The surface we are looking at, on phosphoribosyl-AMP cyclohydrolase, is made mostly of loops, with a few helical residues among them. It is rich in glutamates, interspersed with prolines and other nonpolar side chains.

Here is the target: MITKEQIVNIQNNWGEGVIKIGSLKDNRTECENFASQFLDELYNFESGLVSFKPTKCSLEQFRPTKPEALSYFIAGENRACEEDKGFAIQPWTKVRFENSNLILEENRALAMGNYFFTDLNGSEAKVEYTFSYKLVNGKLKIDLHHSSFPYNPEAIN

And here is the starting design, a 65-residue helical minibinder: SDSDFEGLTPAQRRRKYTRIYRDAYLEFMEEHGGNATSKEFNDWFAENSALTSPEAIAFFAYLAR

Folding the sequences together gives this model.
Amino acid sequence: MITKEQIVNIQNNWGEGVIKIGSLKDNRTECENFASQFLDELYNFESGLVSFKPTKCSLEQFRPTKPEALSYFIAGENRACEEDKGFAIQPWTKVRFENSNLILEENRALAMGNYFFTDLNGSEAKVEYTFSYKLVNGKLKIDLHHSSFPYNPEAIN
Amino acid sequence: SDSDFEGLTPAQRRRKYTRIYRDAYLEFMEEHGGNATSKEFNDWFAENSALTSPEAIAFFAYLAR
């Protein structure tokens, strides 16, 4: 049975990972190596299918492969998706999760809620997430991640 | 086909290469039902991709890192 503590732990690891990627932004080789390891450790790209729709994607909205996800987080000269500016390398200094609720099963869990990204100026960005997790060889892996900004009625006008 | 890339910018070619990689990856992983690794795919793709240009080969090697 997957526990709430396990989900909170992988959420914390995700947030710390994003912060660390950003801290390496001026060391491109180290940034790439760590971001690649971050994706391998937390997402199911090495052994299965992943459904990923990151927040700041308008042209290539879906990133079901590791290189497309990597491009989203760190961009780069040879990035897989040209629209990417590197979500993690703006950078962020804090990531805080607030679950709306969890659905916990033996080998799968779902989490929906808000995470809050703090930038270098101390300003917070509020973002919505849905994660699905599965156990793979005793480790939790993300196999679905959908992320968006909250609805903004002013943008329609 | 290599002719599909005529007149494209480097960025436009990378977008097409990425789509080819993605479609192949998704098909490979679905056919193997979670019994394959990304390394197994990347090894297979390196041997079986139809694109032979040095640019395509280098880019696919970069994606496989």
């Amino acid at each position: 049975m997957i526990t709430k503590e396990q989900i909170v732990n992988i959420q914390n690891n995700w947030g710390e990972g994003v912060i660390k990627i950003g801290s390496l932004k001026d060391n491109r080789t180290e940034c790439e190596n760590f971001a690649s390891q971050f994706l391998d450790e937390l997402y199911n790209f090495e052994s299965g299918l992943v459904s990923f729709k990151p927040t700041k994607c308008s042209l290539e909205q879906f990133r079901p492969t590791k290189p497309e996800a990597l491009s989203y987080f760190i961009a780069g000269e040879n990035r897989a998706c040209e629209e990417d500016k590197g979500f993690a390398i703006q950078p962020w200094t804090k990531v805080r999760f607030e679950n709306s609720n969890l659905i916990l099963e033996e080998n799968r869990a779902l989490a929906m809620g808000n995470y809050f990204f703090t930038d270098l100026n101390g300003s917070e960005a509020k973002v919505e997430y849905t994660f699905s997790y599965k156990l793979v060889n005793g480790k939790l892996k993300i196999d679905l991640h959908h992320s968006s900004f909250p609805y903004n009625p002013e943008a329609i006008n | 086909s290599d002719s599909d890339f005529e007149g494209l910018t480097p960025a436009q070619r990378r977008r097409k290469y990425t789509r080819i990689y993605r479609d192949a990856y998704l098909e490979f992983m679905e056919e193997h039902g979670g019994n394959a690794t990304s390394k197994e795919f990347n090894d297979w793709f390196a041997e079986n991709s139809a694109l032979t240009s040095p640019e395509a080969i280098a880019f696919f090697a970069y994606l496989a890192r």

The structures and effects on binding were all computed, not measured, and reflect how a structure prediction model judged the interface. Each variant was built on, and compared with, the best design so far, which I'll call the reference.

## Leu26 to histidine

With histidine in place of Leu26, in the binder's first helix, predicted binding was reduced. Both side chains rested on the target's Pro64, so the proline ring probably preferred the less polar partner.

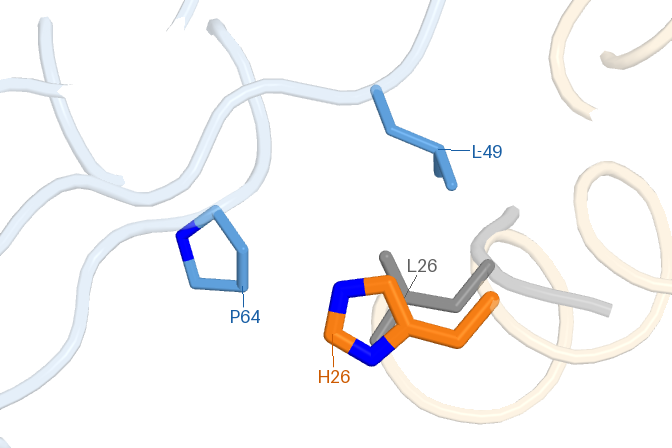
Histidine (orange) in place of Leu26 (gray), with the target's Leu49 and Pro64 in blue. In every panel, a dashed line is a polar contact in that particular model; the text follows the consensus of the predictions, so the two can differ.

## Leu63 to glycine

Glycine in place of Leu63, in the third helix, gave a poorer predicted binder. Leucine had covered the target's Pro67, which glycine only grazed. New contacts from the binder's Phe59 and Tyr62 apparently did not compensate.

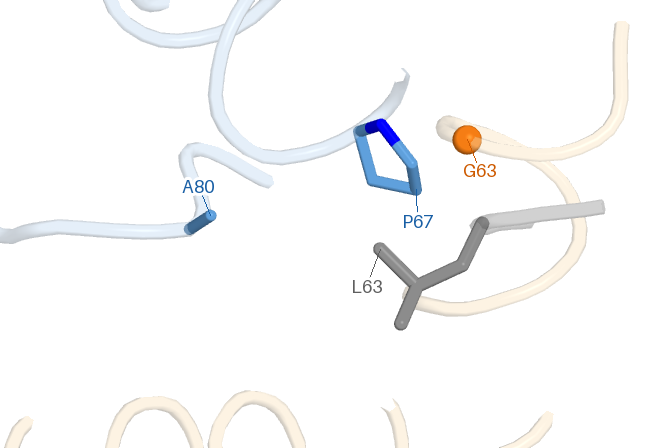
Glycine in place of Leu63, beside target Pro67 and Ala80.

## Leu26 to isoleucine

Isoleucine in place of Leu26 was predicted to be neutral, so leucine stayed. Isoleucine also lay against target Pro64. Taken with the histidine result, this suggested that hydrophobicity mattered more here than exact shape.

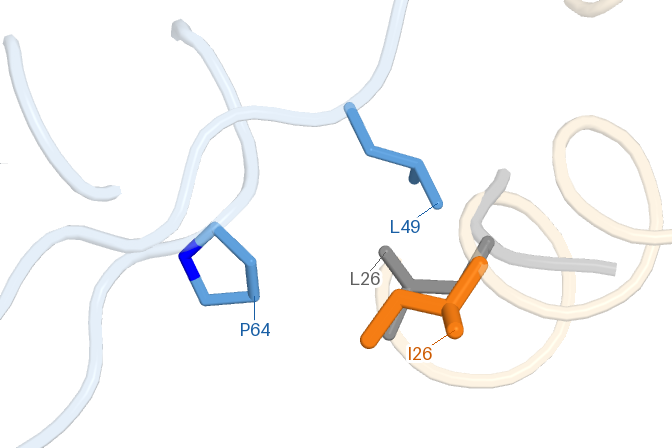
Isoleucine in place of Leu26, near target Leu49 and Pro64.

## Tyr62 to isoleucine

Isoleucine in place of Tyr62, in the third helix, left predicted binding unchanged and was not kept. It preserved the packing against target Asn78, although the binder's Arg14 lost its own. The aromatic ring seemed dispensable.

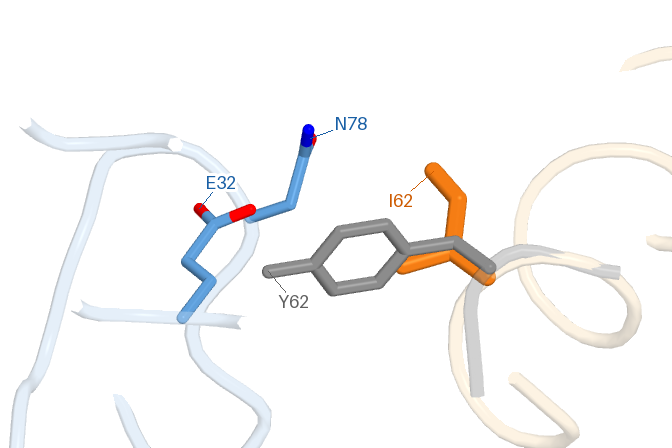
Isoleucine in place of Tyr62, with target Glu32 and Asn78.

## Ser38 to glutamine

With glutamine in place of Ser38, in the second helix, predicted affinity increased, and this became the reference. Serine had shared a backbone-to-backbone hydrogen bond with target Glu46, whereas glutamine only brushed target Phe45, Glu46 and Lys66. The binder's Met29 gained contact with target Gly48, but the contacts did not clearly explain the improvement.

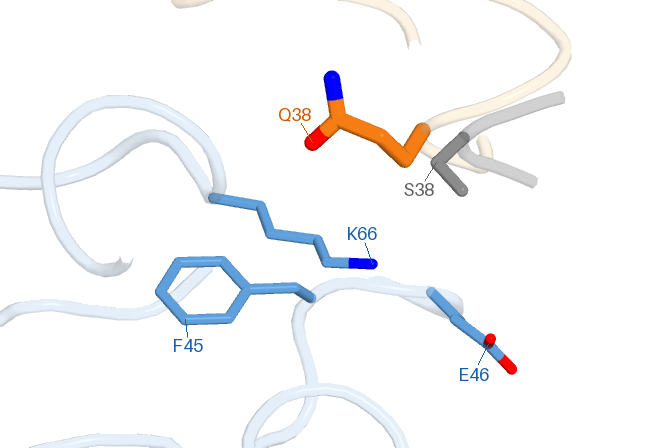
Glutamine in place of Ser38, next to target Phe45, Glu46 and Lys66.

## Arg22 to asparagine

Asparagine in place of Arg22, in the first helix, was predicted to be severely deleterious. Arginine had formed salt bridges with the target's Glu60 and Glu68 while lying along its Pro64 and Thr65. With asparagine, the binder could no longer be placed reliably. A short, neutral side chain presumably could not span that acidic pair.

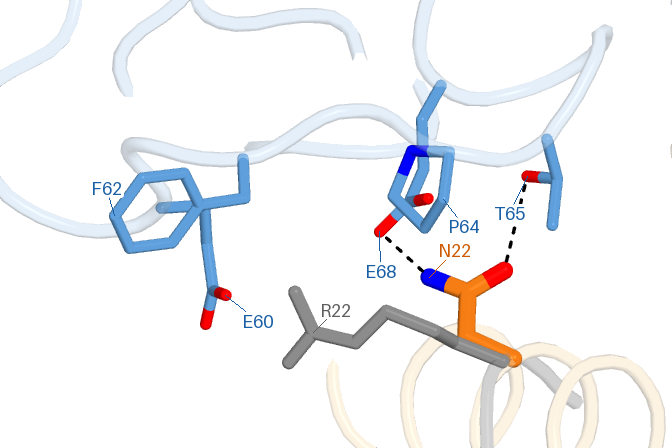
Asparagine in place of Arg22, with target Glu60, Phe62, Pro64, Thr65 and Glu68.

## Glu27 to aspartate

Aspartate in place of Glu27 had essentially no predicted effect, and the reference stood. Neither residue at this first-helix position engaged the target consistently, and the charge was the same.

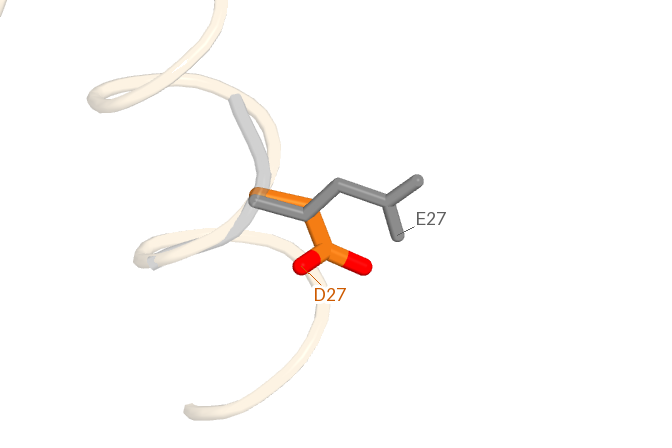
Aspartate in place of Glu27, with no target residue near enough to draw.

## Tyr21 to arginine

Arginine in place of Tyr21, in the first helix, made a better predicted binder and was carried forward. Tyrosine had sat against target Thr65 and Pro67, which arginine touched only lightly. Nearby, the binder's Arg14 traded a salt bridge with target Glu82 for a hydrogen bond to the backbone of target Glu77. Binder Arg15 settled against target Cys81 and Glu82, while binder Ala11 and Thr18 lost contacts. Added positive charge may have suited this acidic surface, though the new arginine formed no salt bridge itself.

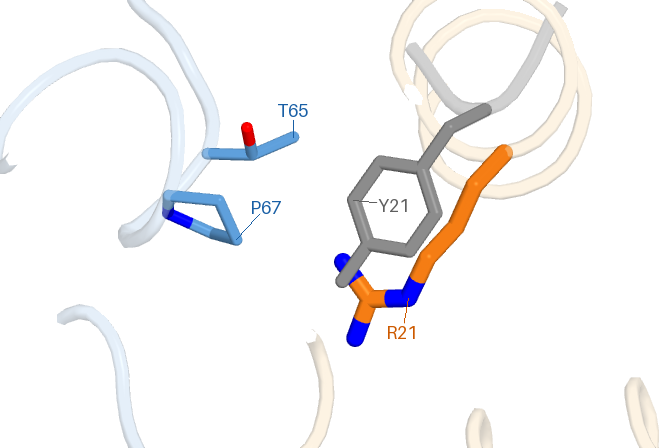
Arginine in place of Tyr21, beside target Thr65 and Pro67.

## Arg65 to asparagine

Predicted binding was unchanged with asparagine in place of Arg65, at the binder's C-terminus, so arginine remained. Its initial salt bridge with target Glu32 was already absent from the reference, probably leaving little to lose. Asparagine merely skimmed target Lys66.

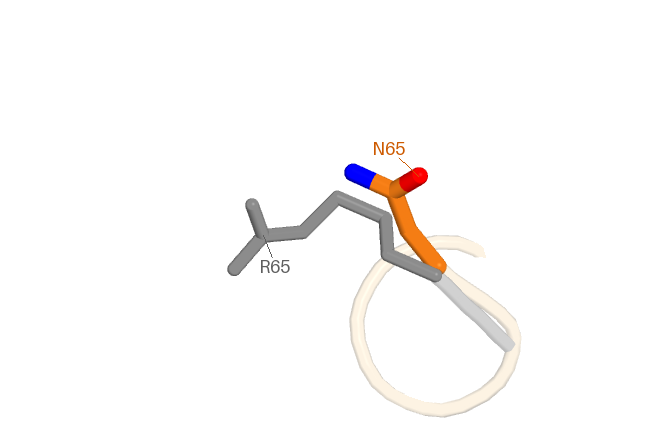
Asparagine in place of Arg65, with no target residue within drawing range.

## Phe59 to serine

For serine in place of Phe59, in the third helix, the predicted effect was strongly negative. Phenylalanine had scarcely reached target Asn78, and serine made no lasting contact, so direct binding explained little. Notice, though, that the binder's Arg15 lost its hold on target Cys81 and Glu82. The ring may have supported the arrangement of the binder's helices.

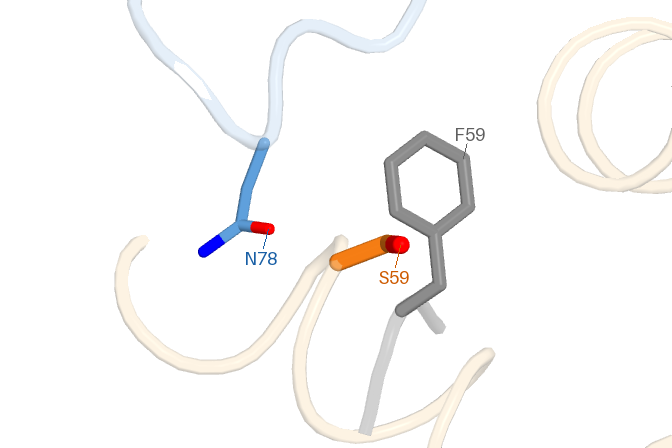
Serine in place of Phe59, near target Asn78, with the old binder laid onto the new pose.

## Thr18 to histidine

Histidine in place of Thr18, in the first helix, was predicted to be beneficial and entered the reference. Threonine had contacted target Glu68 and Ala80. Histidine lay against target Pro67 and Ala80 and hydrogen-bonded to the backbone of target Asn78, so its longer reach plausibly helped. The binder's Gly34 also gained a backbone hydrogen bond with target Leu49.

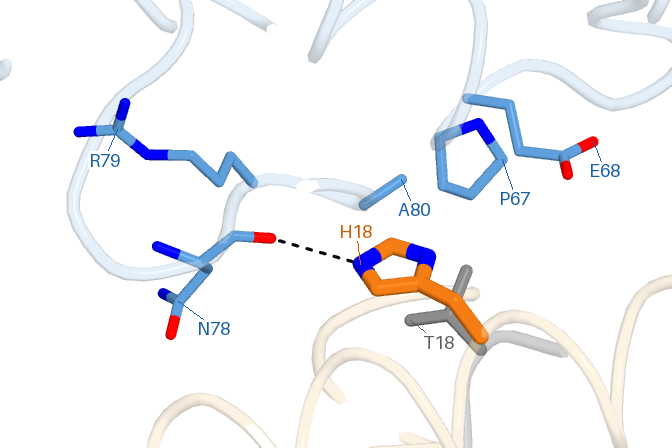
Histidine in place of Thr18, among target Pro67, Glu68, Asn78, Arg79 and Ala80.

## His18 to tyrosine

Tyrosine in place of His18 improved predicted binding, giving a new reference. It kept histidine's contacts and added packing against target Glu68 and Arg79, suggesting that the larger ring filled the site better. Meanwhile, the binder's Arg15 switched its salt bridge from target Glu82 to Glu60.

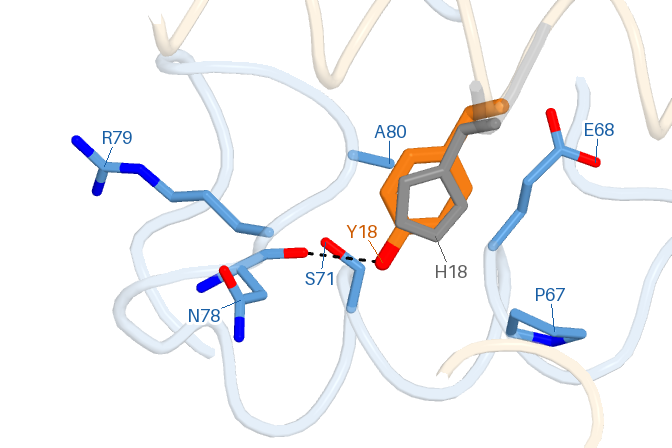
Tyrosine in place of His18, among target Pro67, Glu68, Ser71, Asn78, Arg79 and Ala80.

## Tyr18 to phenylalanine

With phenylalanine in place of Tyr18, predicted affinity held steady, and tyrosine was retained. Removing the hydroxyl cost the hydrogen bond to target Asn78 but preserved the packing. We can infer that the ring did most of the work.

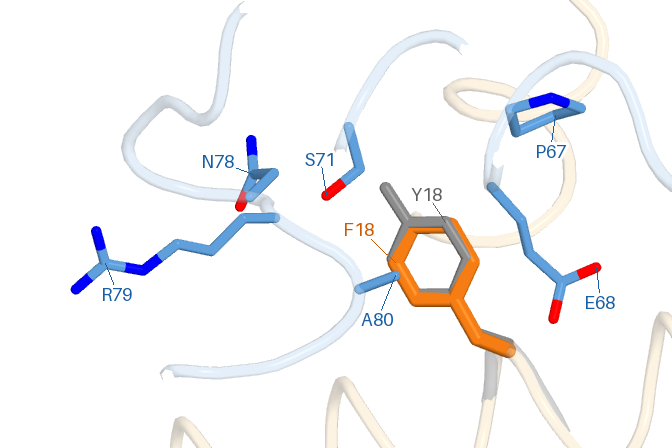
Phenylalanine in place of Tyr18, with target Pro67, Glu68, Ser71, Asn78, Arg79 and Ala80.

## Gln38 to tyrosine

Predicted affinity decreased with tyrosine in place of Gln38. By now, glutamine was nestled against target Phe45 and Glu46, with hydrogen bonds to the backbone of each. Tyrosine kept the contacts with target Glu46 and reached Lys66, but lost Phe45. The slimmer amide seemed a better match for this loop.

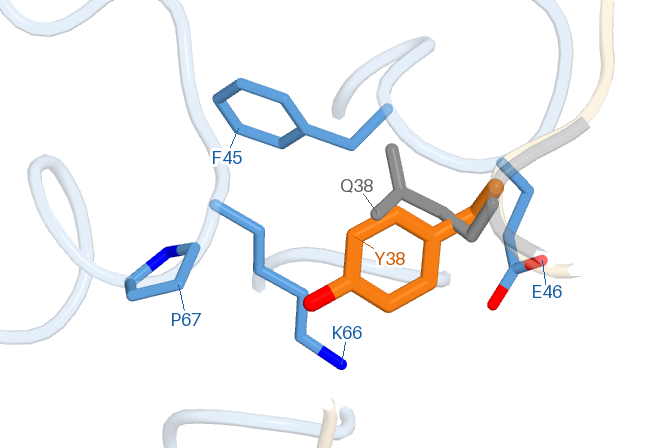
Tyrosine in place of Gln38, near target Phe45, Glu46, Lys66 and Pro67.

## Arg19 to glutamine

Glutamine in place of Arg19, in the first helix, was predicted to be neutral and was not adopted. A hydrogen bond to target Glu60 replaced the salt bridge and apparently sufficed, even though binder Arg22 lost its hydrogen bond to the backbone of target Phe62.

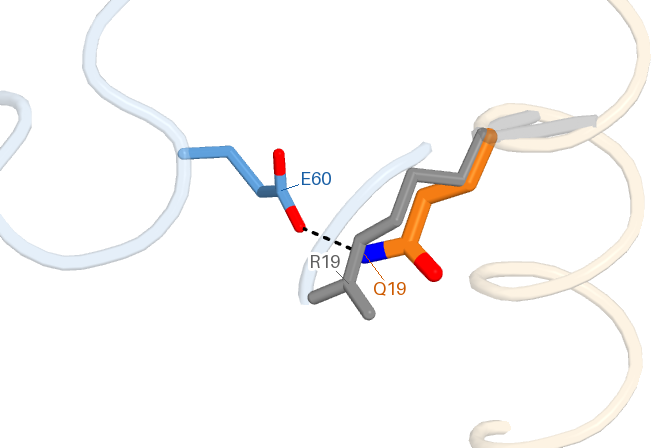
Glutamine in place of Arg19, beside target Glu60.

## Arg14 to glutamate

Glutamate in place of Arg14, in the first helix, had a negative predicted effect. Arginine had bonded to the backbone of target Glu77 and leaned on Asn78, while glutamate only hydrogen-bonded to the latter. Binder Arg15 also swung from target Glu60 back to Glu82. Repulsion from the acidic loop was one plausible cause.

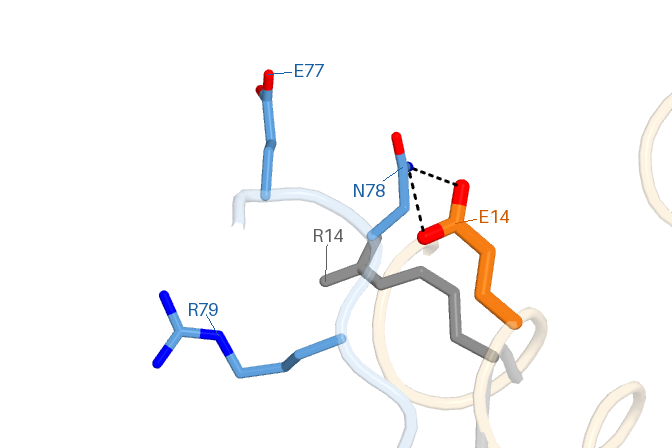
Glutamate in place of Arg14, with target Glu77, Asn78 and Arg79.

## Arg21 to leucine

Leucine in place of Arg21 produced a poorer predicted binder. Both residues met target Pro67, but the binder's Gln38 lost its contacts with target Phe45. Since arginine outperformed both tyrosine and leucine, charge may have counted for more here than hydrophobic packing.

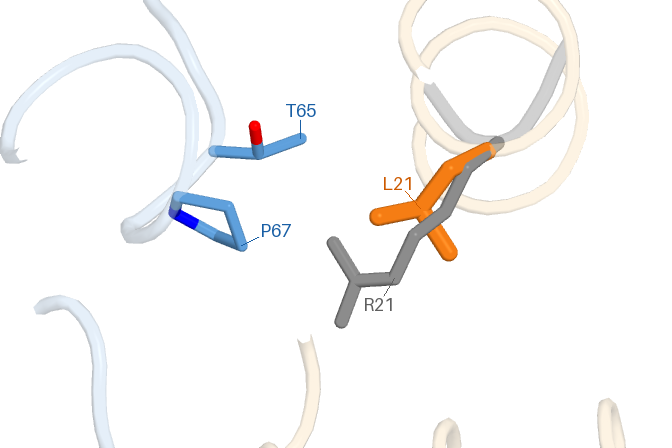
Leucine in place of Arg21, next to target Thr65 and Pro67.

## What the predictions favored

The best design carried tyrosine in place of Thr18, arginine in place of Tyr21 and glutamine in place of Ser38. It was a far better predicted binder than the start, with a confidently modelled interface.

Here is its sequence: SDSDFEGLTPAQRRRKYYRIRRDAYLEFMEEHGGNATQKEFNDWFAENSALTSPEAIAFFAYLAR

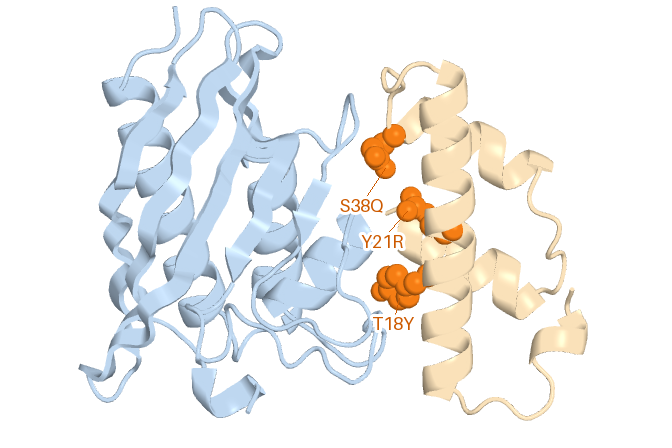
The whole final complex, with the target pale blue, the binder pale orange and the side chains that differ from the start as orange spheres.

So what did this target want? The binder's first helix carried most of the interface. There the predictions favored Arg22 between target Glu60 and Glu68, a large aromatic ring at position 18, arginines at 14 and 21, and an aliphatic residue at 26 against target Pro64. On the binder's other helices, they favored glutamine at 38, leucine at 63 over target Pro67, and phenylalanine at 59, perhaps as structural support. Binder positions 19, 27, 62 and 65 tolerated the changes tried.

The predictions argued against an acid at binder position 14, leucine at 21, histidine at 26, tyrosine at 38 and glycine at 63, and most strongly against small polar residues in place of Arg22 or Phe59.